# Nanobody substitutions against a Bacillaceae ester cyclase

The target is an ester cyclase from Bacillaceae, possibly one domain of it: MILLIGLERFSLMTFGALKIIGLEDKVAVRYTGHMTYKGGWEDIPSSDQRVKETGIMIIRFESGLIKEMWCEMSDLDVMNQLKK

The starting nanobody, numbered sequentially rather than by an antibody scheme, is: QVQLVESGGGLVQAGDSLRLACAASGITSSIDQMGWFRQAPGKEREYIARILRDGSTAYYADSVKGRYTISRDNAKNTAYLQMNSLKPEDTANYYCAAATMRSGGSSYIYTFYWGQGTQVTVSS

Predicted structure:
């Protein structure tokens, strides 16, 4: 998942609790991600905080190539982790 | 109509350099990321590099780190791949990709666009 979201603000992401469901041209991925906050979000300063993100991605392929990706992410939970 | 066109491929000798370009047209929203992939005969398509909207944050696959440099010109919606110290193992069809992103709340929607490829052949 190399072209992914939020990489300007976070680094060192590792994935856990990965669930994958495929049907025809789509793959749904439920994930837990662990990452380091590097700043630039909502005026929250970085002190290399470790945060946990959860989310669902639905990825659509055409001819074996990714074409669209719809992501729902736990942004409020991540924000609450950063403000503690 | 969205179109990505790669150029700059060709036949070179081991140790040579090449610079690829990818021009994006027909995209009305800003391009979030641009990147390069390659595919050698009989192999799956391999990620090489990508560059973020800021034009300065770049990521590389380990196989090319230190030899390849990605850059972009946002005014032209064009990405470049500078390839140095080329090896025969770098022989592949090189594909450009671009992603646009929309967001609302915690929802993010990416759309990906792909070029037709430009061939790079590195002889011994």
């Amino acid at each position: 998942m190399i072209l992914l979201i939020g990489l300007e603000r976070f680094s060192l992401m590792t994935f856990g609790a990965l669930k994958i469901i495929g049907l025809e041209d789509k793959v749904a991925v439920r994930y837990t991600g662990h990452m380091t906050y590097k700043g630039g979000w909502e005026d929250i300063p970085s002190s290399d905080q470790r945060v946990k993100e959860t989310g669902i991605m639905i990825i659509r392929f055409e001819s074996g190539l990714i074409k669209e990706m719809w992501c729902e992410m736990s942004d409020l939970d991540v924000m609450n982790q950063l403000k503690k | 109509q969205v179109q990505l066109v790669e150029s700059g491929g060709g036949l070179v000798q081991a140790g040579d350099s090449l610079r690829l370009a990818c021009a994006a047209s027909g995209i009305t929203s800003s391009i979030d990321q641009m990147g390069w992939f390659r595919q050698a005969p009989g192999k799956e398509r391999e990620y090489i590099a990508r560059i973020l909207r800021d034009g300065s944050t770049a990521y590389y696959a380990d196989s090319v780190k230190g030899r390849y440099t990605i850059s972009r010109d946002n005014a032209k919606n064009t990405a470049y791949l500078q390839m140095n110290s080329l090896k025969p193992e770098d022989t592949a069809n090189y594909y450009c990709a671009a992603a646009t992103m929309r967001s609302g709340g915690s929802s993010y929607i990416y759309t990906f666009y792909w070029g037709q490829g430009t061939q790079v052949t590195v002889s011994s």

Every structure and outcome here comes from a predictive model, with nothing measured in the lab.

1. The first mutant carries L52F in CDR2, and I109R and Y110F in CDR3. In the starting design, L52 rests on target E8, I109 on target W70, and Y110 on target I5 and M69. The mutant ranks better and becomes the current lead. F52 spreads across target G6, L7 and E8, while R109 keeps W70 and adds a salt bridge to target E68. F110 retains its backbone hydrogen bond with M69. Broader loop coverage and the charge pair are both plausible contributors, though their effects cannot be separated.

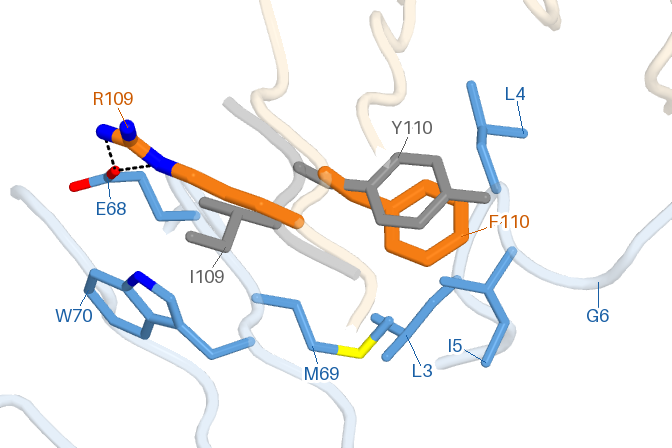
Y110F and I109R near target I5, E68, M69 and W70, with old side chains gray, new ones orange and target residues blue. In every panel, a dashed line is a polar contact in that particular model; a bond that most other predictions lack is treated as absent in the text.

2. G105N and T111I alter CDR3 residues that only graze the target, G105 at D75 and T111 at K67 and E68. Computed binding is essentially unchanged, so the current lead stays. N105 finds no lasting partner, and I111 remains as peripheral as the threonine. Larger side chains seem to offer little at these positions.

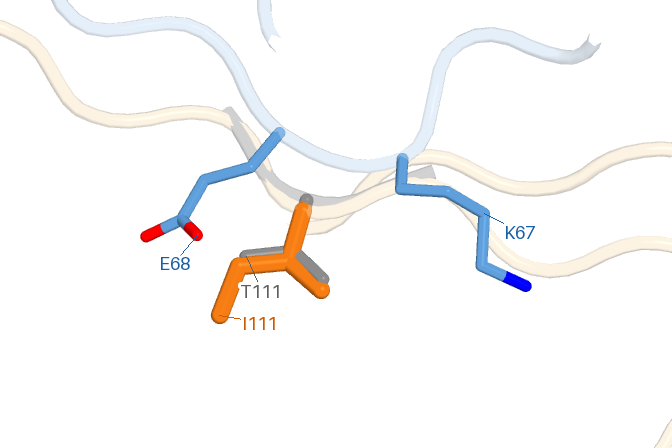
T111I beside target K67 and E68.

3. R50W is paired with T111S. In CDR2, R50 lies against target L4 and hydrogen-bonds to the backbone of I5, while T111 brushes target K67 and E68. The mutant ranks about level with the current lead and is set aside. W50 bonds to the L4 backbone instead, and binder Y47 gains contact with L4 as binder F37 and F112 lose it. This looks like an even exchange of contacts.

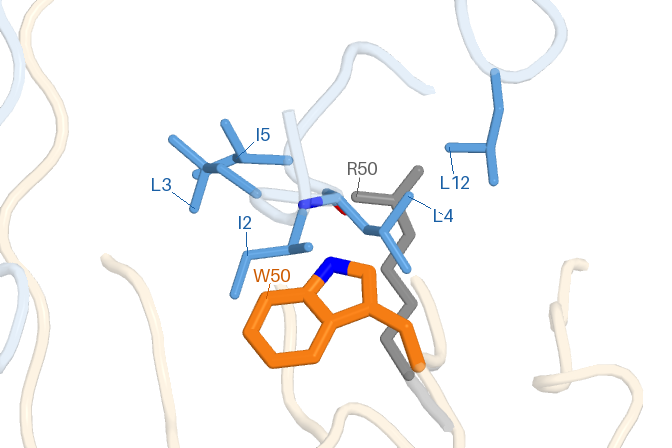
R50W near target I2, L3, L4 and I5.

4. Next come M34N, F52H and S107T. M34, in CDR1, skims target L4, F52 covers target G6 through E8, and S107 hydrogen-bonds to target E72. The modelled interaction gets weaker, and the substitutions are dropped. T107 preserves the E72 bond, but N34 makes no stable contact and H52 hardly reaches the loop. Binder R50 also loses its bond to target I5. The smaller, more polar histidine may cover this loop poorly, although M34N could also disturb the nanobody's core.

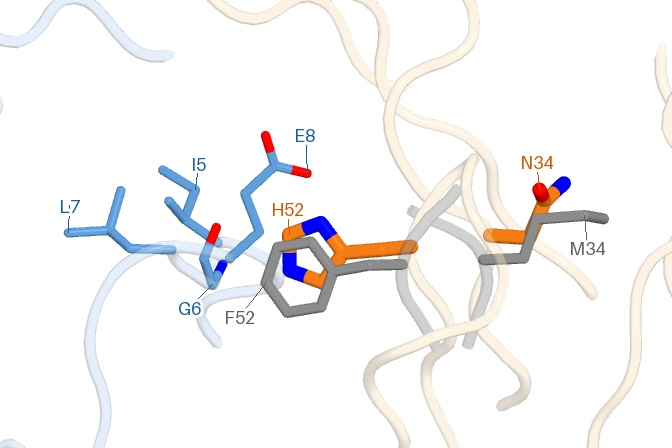
F52H and M34N with target I5, G6, L7 and E8.

5. This mutant combines Q33T and F112Y. Q33, in CDR1, touches target L4 and bonds to its backbone. F112, in CDR3, contacts target L4 and I66 through E68, with a backbone pairing to K67. Predicted binding holds steady, and the current lead is retained. T33 largely withdraws from L4, whereas Y112 keeps the phenylalanine's contacts and adds a hydrogen bond to the L4 backbone. The loss and gain may cancel.

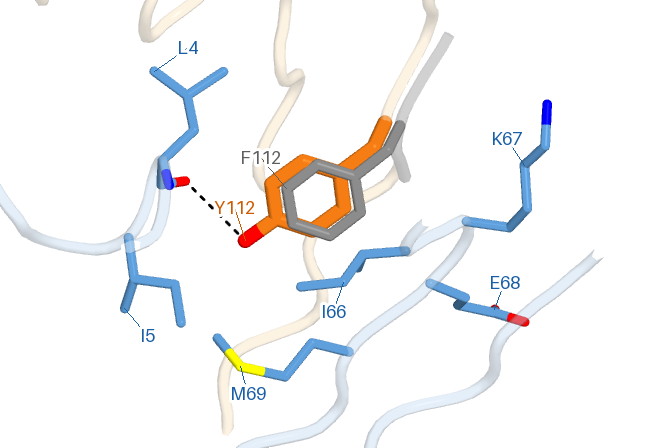
F112Y among target L4, I66, K67 and E68.

6. D54E, A97V and F110Y are tried together. D54 sits against the like-charged target E8, A97 just reaches target L4, and F110 lies on target M69. The ranking hardly moves, so none is kept. V97 settles onto L4, Y110 bonds to the target G6 backbone, and both binder T57 and the E54 backbone bond to E8. Position 54 remains acidic, which might offset these additions, but the contacts alone do not explain the tie.

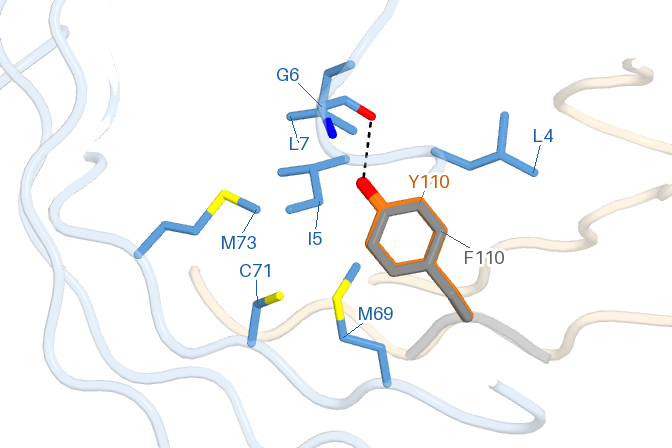
F110Y near target G6, M69 and C71.

7. A99V accompanies F112Y in CDR3. A99 touches target L4, and F112 spans L4 and the target strand from I66 to E68. Computed binding goes up, making this the current lead. V99 stays on L4, Y112 holds the strand but leaves L4, and binder F110 now reaches target L7 and M73. Valine may fill the space beside L4 more snugly. F112Y brought no net gain in mutant 5, which hints at A99V, but Q33T clouds that comparison.

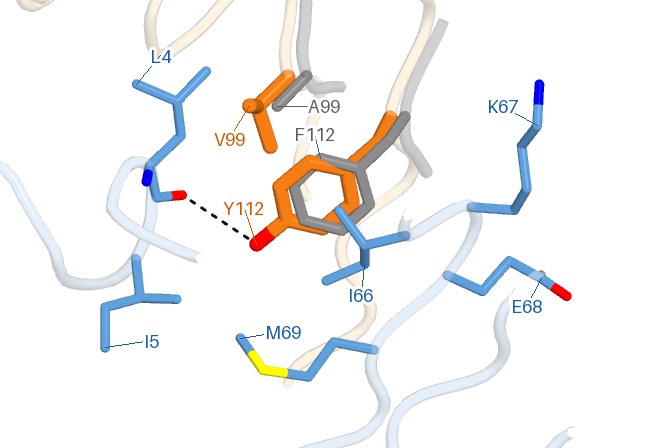
F112Y and A99V with target L4, I66, K67 and E68.

8. The substitutions here are R53K, D54S and A97V. R53 grazes target E8, D54 places a negative charge next to it, and A97 lightly touches target L4. Together they are predicted to boost binding, and the mutant becomes the current lead. K53 stays marginal and V97 nestles against L4. S54 hydrogen-bonds to E8 through backbone and side chain, joined by binder T57. Mutant 6 also had V97 but kept an acid at 54 and gained nothing, so relief of charge repulsion is a reasonable, unproven explanation.

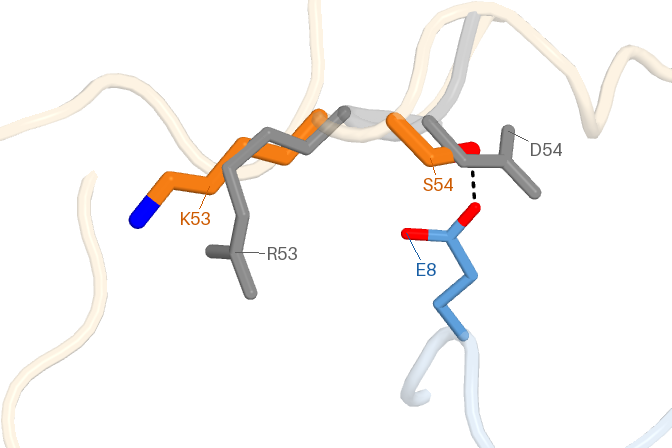
D54S and R53K beside target E8.

9. Q33R is combined with F52H. Q33 bonds to the backbone of target L4 and G6, and F52 lies over target G6 through E8. The mutant ranks far worse and is discarded. R33 reproduces the glutamine's contacts, but H52 engages only E8. Binder Y108 loses its bond to target R9, and F110 leaves target L7 and M73. As in mutant 4, histidine uncovers part of the loop, which a hydrogen bond to E8 apparently cannot offset. The bulkier R33 may contribute too.

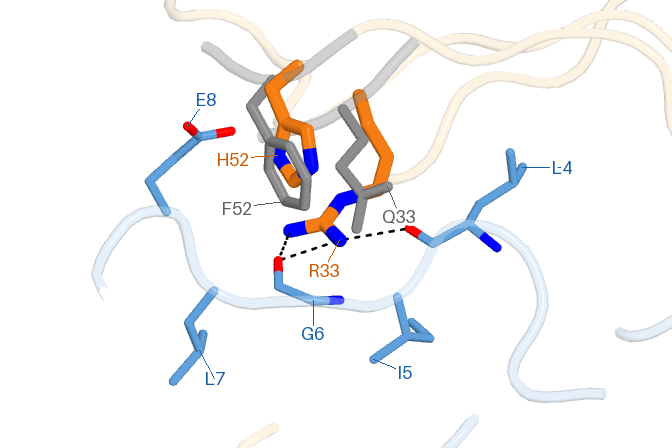
Q33R and F52H along target L4 through E8.

10. D32G, Y59G and R109T touch all three CDRs. D32 skims target G6, Y59 leans on target L12, and R109 pairs with target E68 while resting on W70. Computed binding goes down, leaving the current lead in place. Neither glycine holds a contact, T109 keeps only W70, and binder T57 lets go of target E8. Losing the salt bridge or the tyrosine's packing could account for the decline.

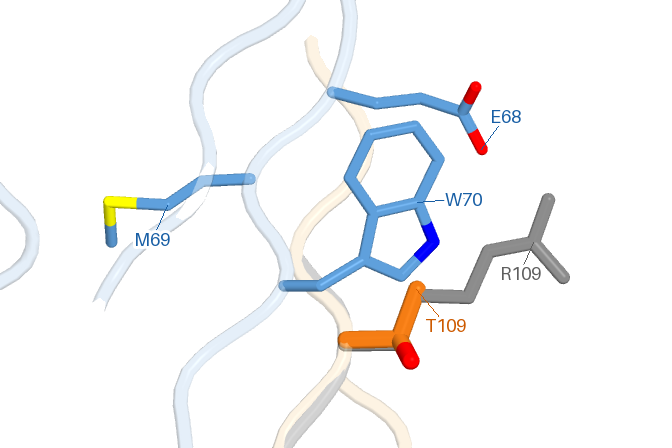
R109T beside target E68, M69 and W70.

11. F52K and S107E introduce charges where F52 covers target G6 through E8 and S107 bonds to target E72. The pair is predicted to diminish binding and is not adopted. K52 touches E8 and bonds to the target F10 backbone, but gives up G6 and L7 without forming a salt bridge. E107 puts an acid next to E72. Both lost coverage and repulsion are likely costs.

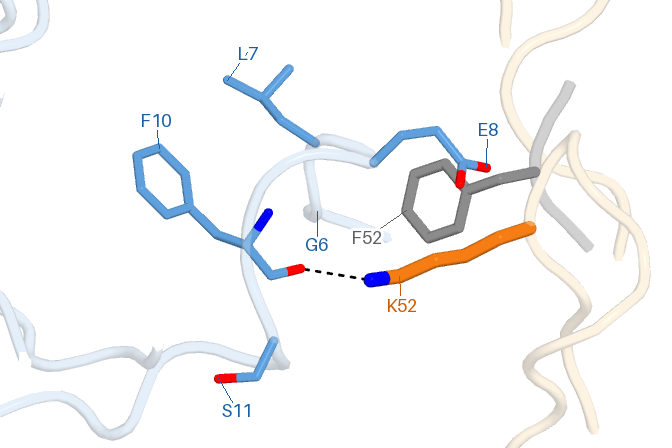
F52K near target G6, L7, E8 and F10.

12. F52Y, Y108I and F110Y alter aromatic residues. F52 covers target G6 through E8. Y108 lies on target L7, M73 and D75, bonds to R9 and D75, and pairs with the C71 backbone. F110 contacts target L7, M69 and M73. The modelled interaction gets much weaker, and the current lead stands. The nanobody shifts position: Y52 loses steady contact, I108 scarcely meets the target, and Y110 takes over the pairing with C71. F110Y was tolerated in mutant 6, so suspicion falls more on the other substitutions, especially the loss of the ring at 108.

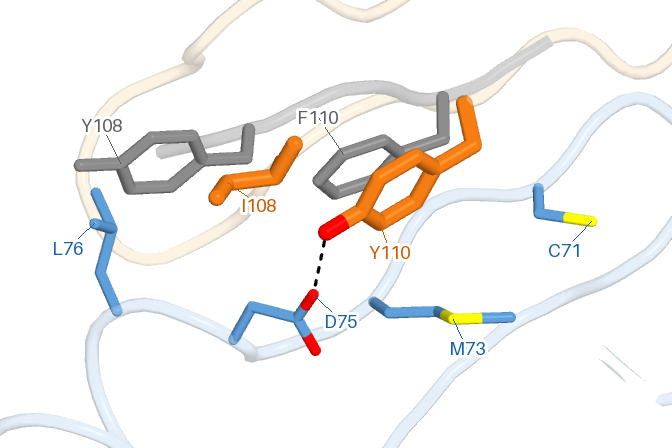
F110Y and Y108I near target C71, M73 and D75, with the old binder laid onto the new pose.

13. R50M joins S106F and S107K. R50 touches target L4 and bonds to the I5 backbone, S106 pairs with the target M73 backbone beside D75, and S107 bonds to target E72. This mutant ranks worse and is not carried forward. The substituted residues lose those hydrogen bonds: M50 simply rests on L4, F106 on D75 and target L76, and K107 on E72, without a salt bridge. Packing seems a poor replacement for these polar contacts.

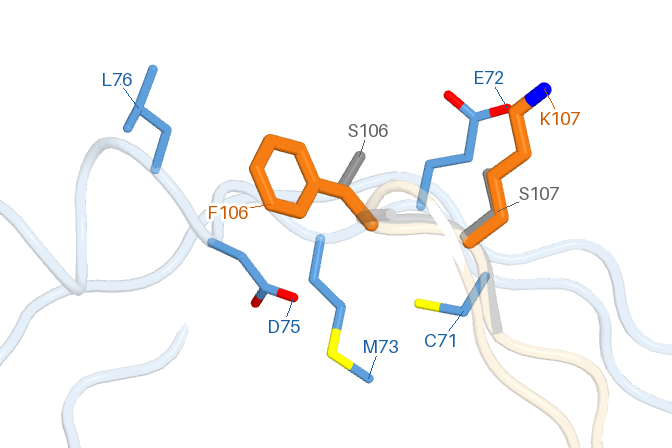
S106F and S107K by target E72, M73, D75 and L76.

14. M101Y and Y112Q both fall in CDR3. M101 only brushes target L7, while Y112 lies along target I66 through E68. Computed binding goes down sharply, so the current lead remains. Y101 gains contact with L7. Q112 keeps the backbone pairing with K67, but turns toward target I2, L3 and L4 and no longer covers the strand. The ring's packing probably matters more than the glutamine's new hydrogen bonds.

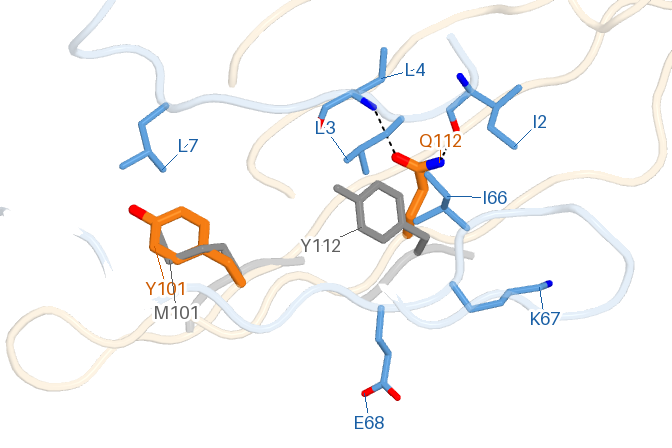
Y112Q and M101Y with target I2, L3, L4, L7 and I66 through E68.

15. F110Y is now paired with Y112N. F110 sits on target L7, M69 and M73, and Y112 on target I66 through E68. The substitutions are predicted to diminish binding greatly and are dropped. Y110 bonds to the target G6 backbone but leaves L7 and M73. N112 bonds to I66 and K67 yet packs only against K67, and binder Q33 loses its bonds to target L4 and G6. Alongside mutant 14, this suggests that an amide cannot replace the ring at 112.

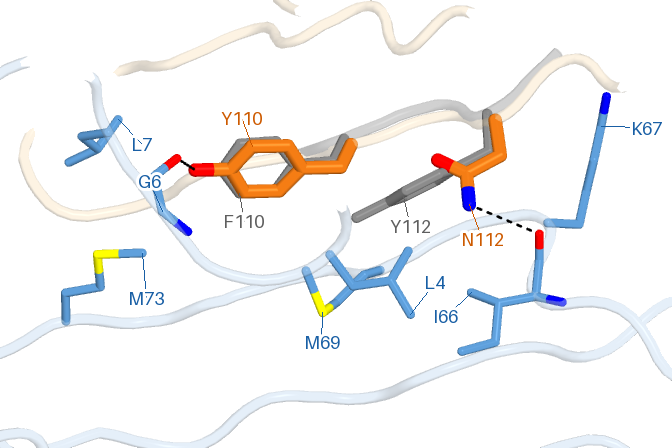
F110Y and Y112N near target G6, L7, I66, K67 and M69.

16. K53R comes with Y108F and F110Q. K53 grazes target E8. Y108 and F110 share target L7 and M73, and Y108 also bonds to target R9 and D75. The mutant ranks far worse than the current lead. R53 has no lasting contact. F108 and Q110 keep their backbone pairings, but both leave L7, and the R9 and D75 bonds disappear. The missing hydroxyl, the missing ring or both may be responsible.

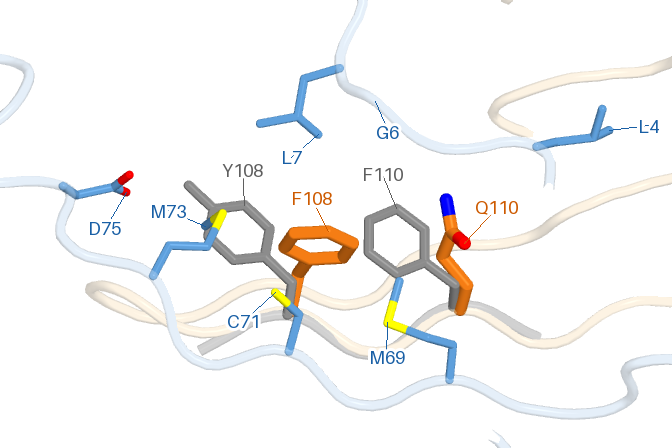
Y108F and F110Q among target L7, M69, C71, M73 and D75.

The best design is mutant 8, which carries L52F, R53K, D54S, A97V, A99V, I109R, Y110F and F112Y. It ranks far better than the start, with a confidently predicted interface: QVQLVESGGGLVQAGDSLRLACAASGITSSIDQMGWFRQAPGKEREYIARIFKSGSTAYYADSVKGRYTISRDNAKNTAYLQMNSLKPEDTANYYCVAVTMRSGGSSYRFTYYWGQGTQVTVSS

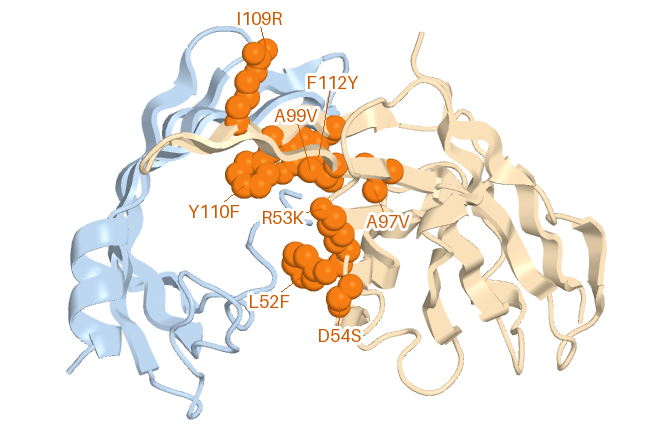
The whole final complex, with the target pale blue, the binder pale orange and side chains that differ from the start as orange spheres.

The predictions favor a CDR3 that runs along the target strand, pairing binder 112, 110, 108 and 106 with the backbone of target K67, M69, C71 and M73. They favor aromatic rings at 112 and 110, and at 108 a tyrosine that can reach target R9 and D75. Arginine at 109 complements target E68 and W70, and serine suits 107 beside target E72. On the target's N-terminal loop, the preferred arrangement is phenylalanine at 52 over G6 through E8, a small neutral hydrogen-bonding residue at 54, and valines at 97 and 99 against L4. Positions 105 and 111 appear tolerant.

The models argue against acids facing target E8 or E72, polar replacements for the rings at 52, 110 and 112, and giving up the tyrosine at 108. Because every mutant changes several residues, these preferences are inferred from combinations.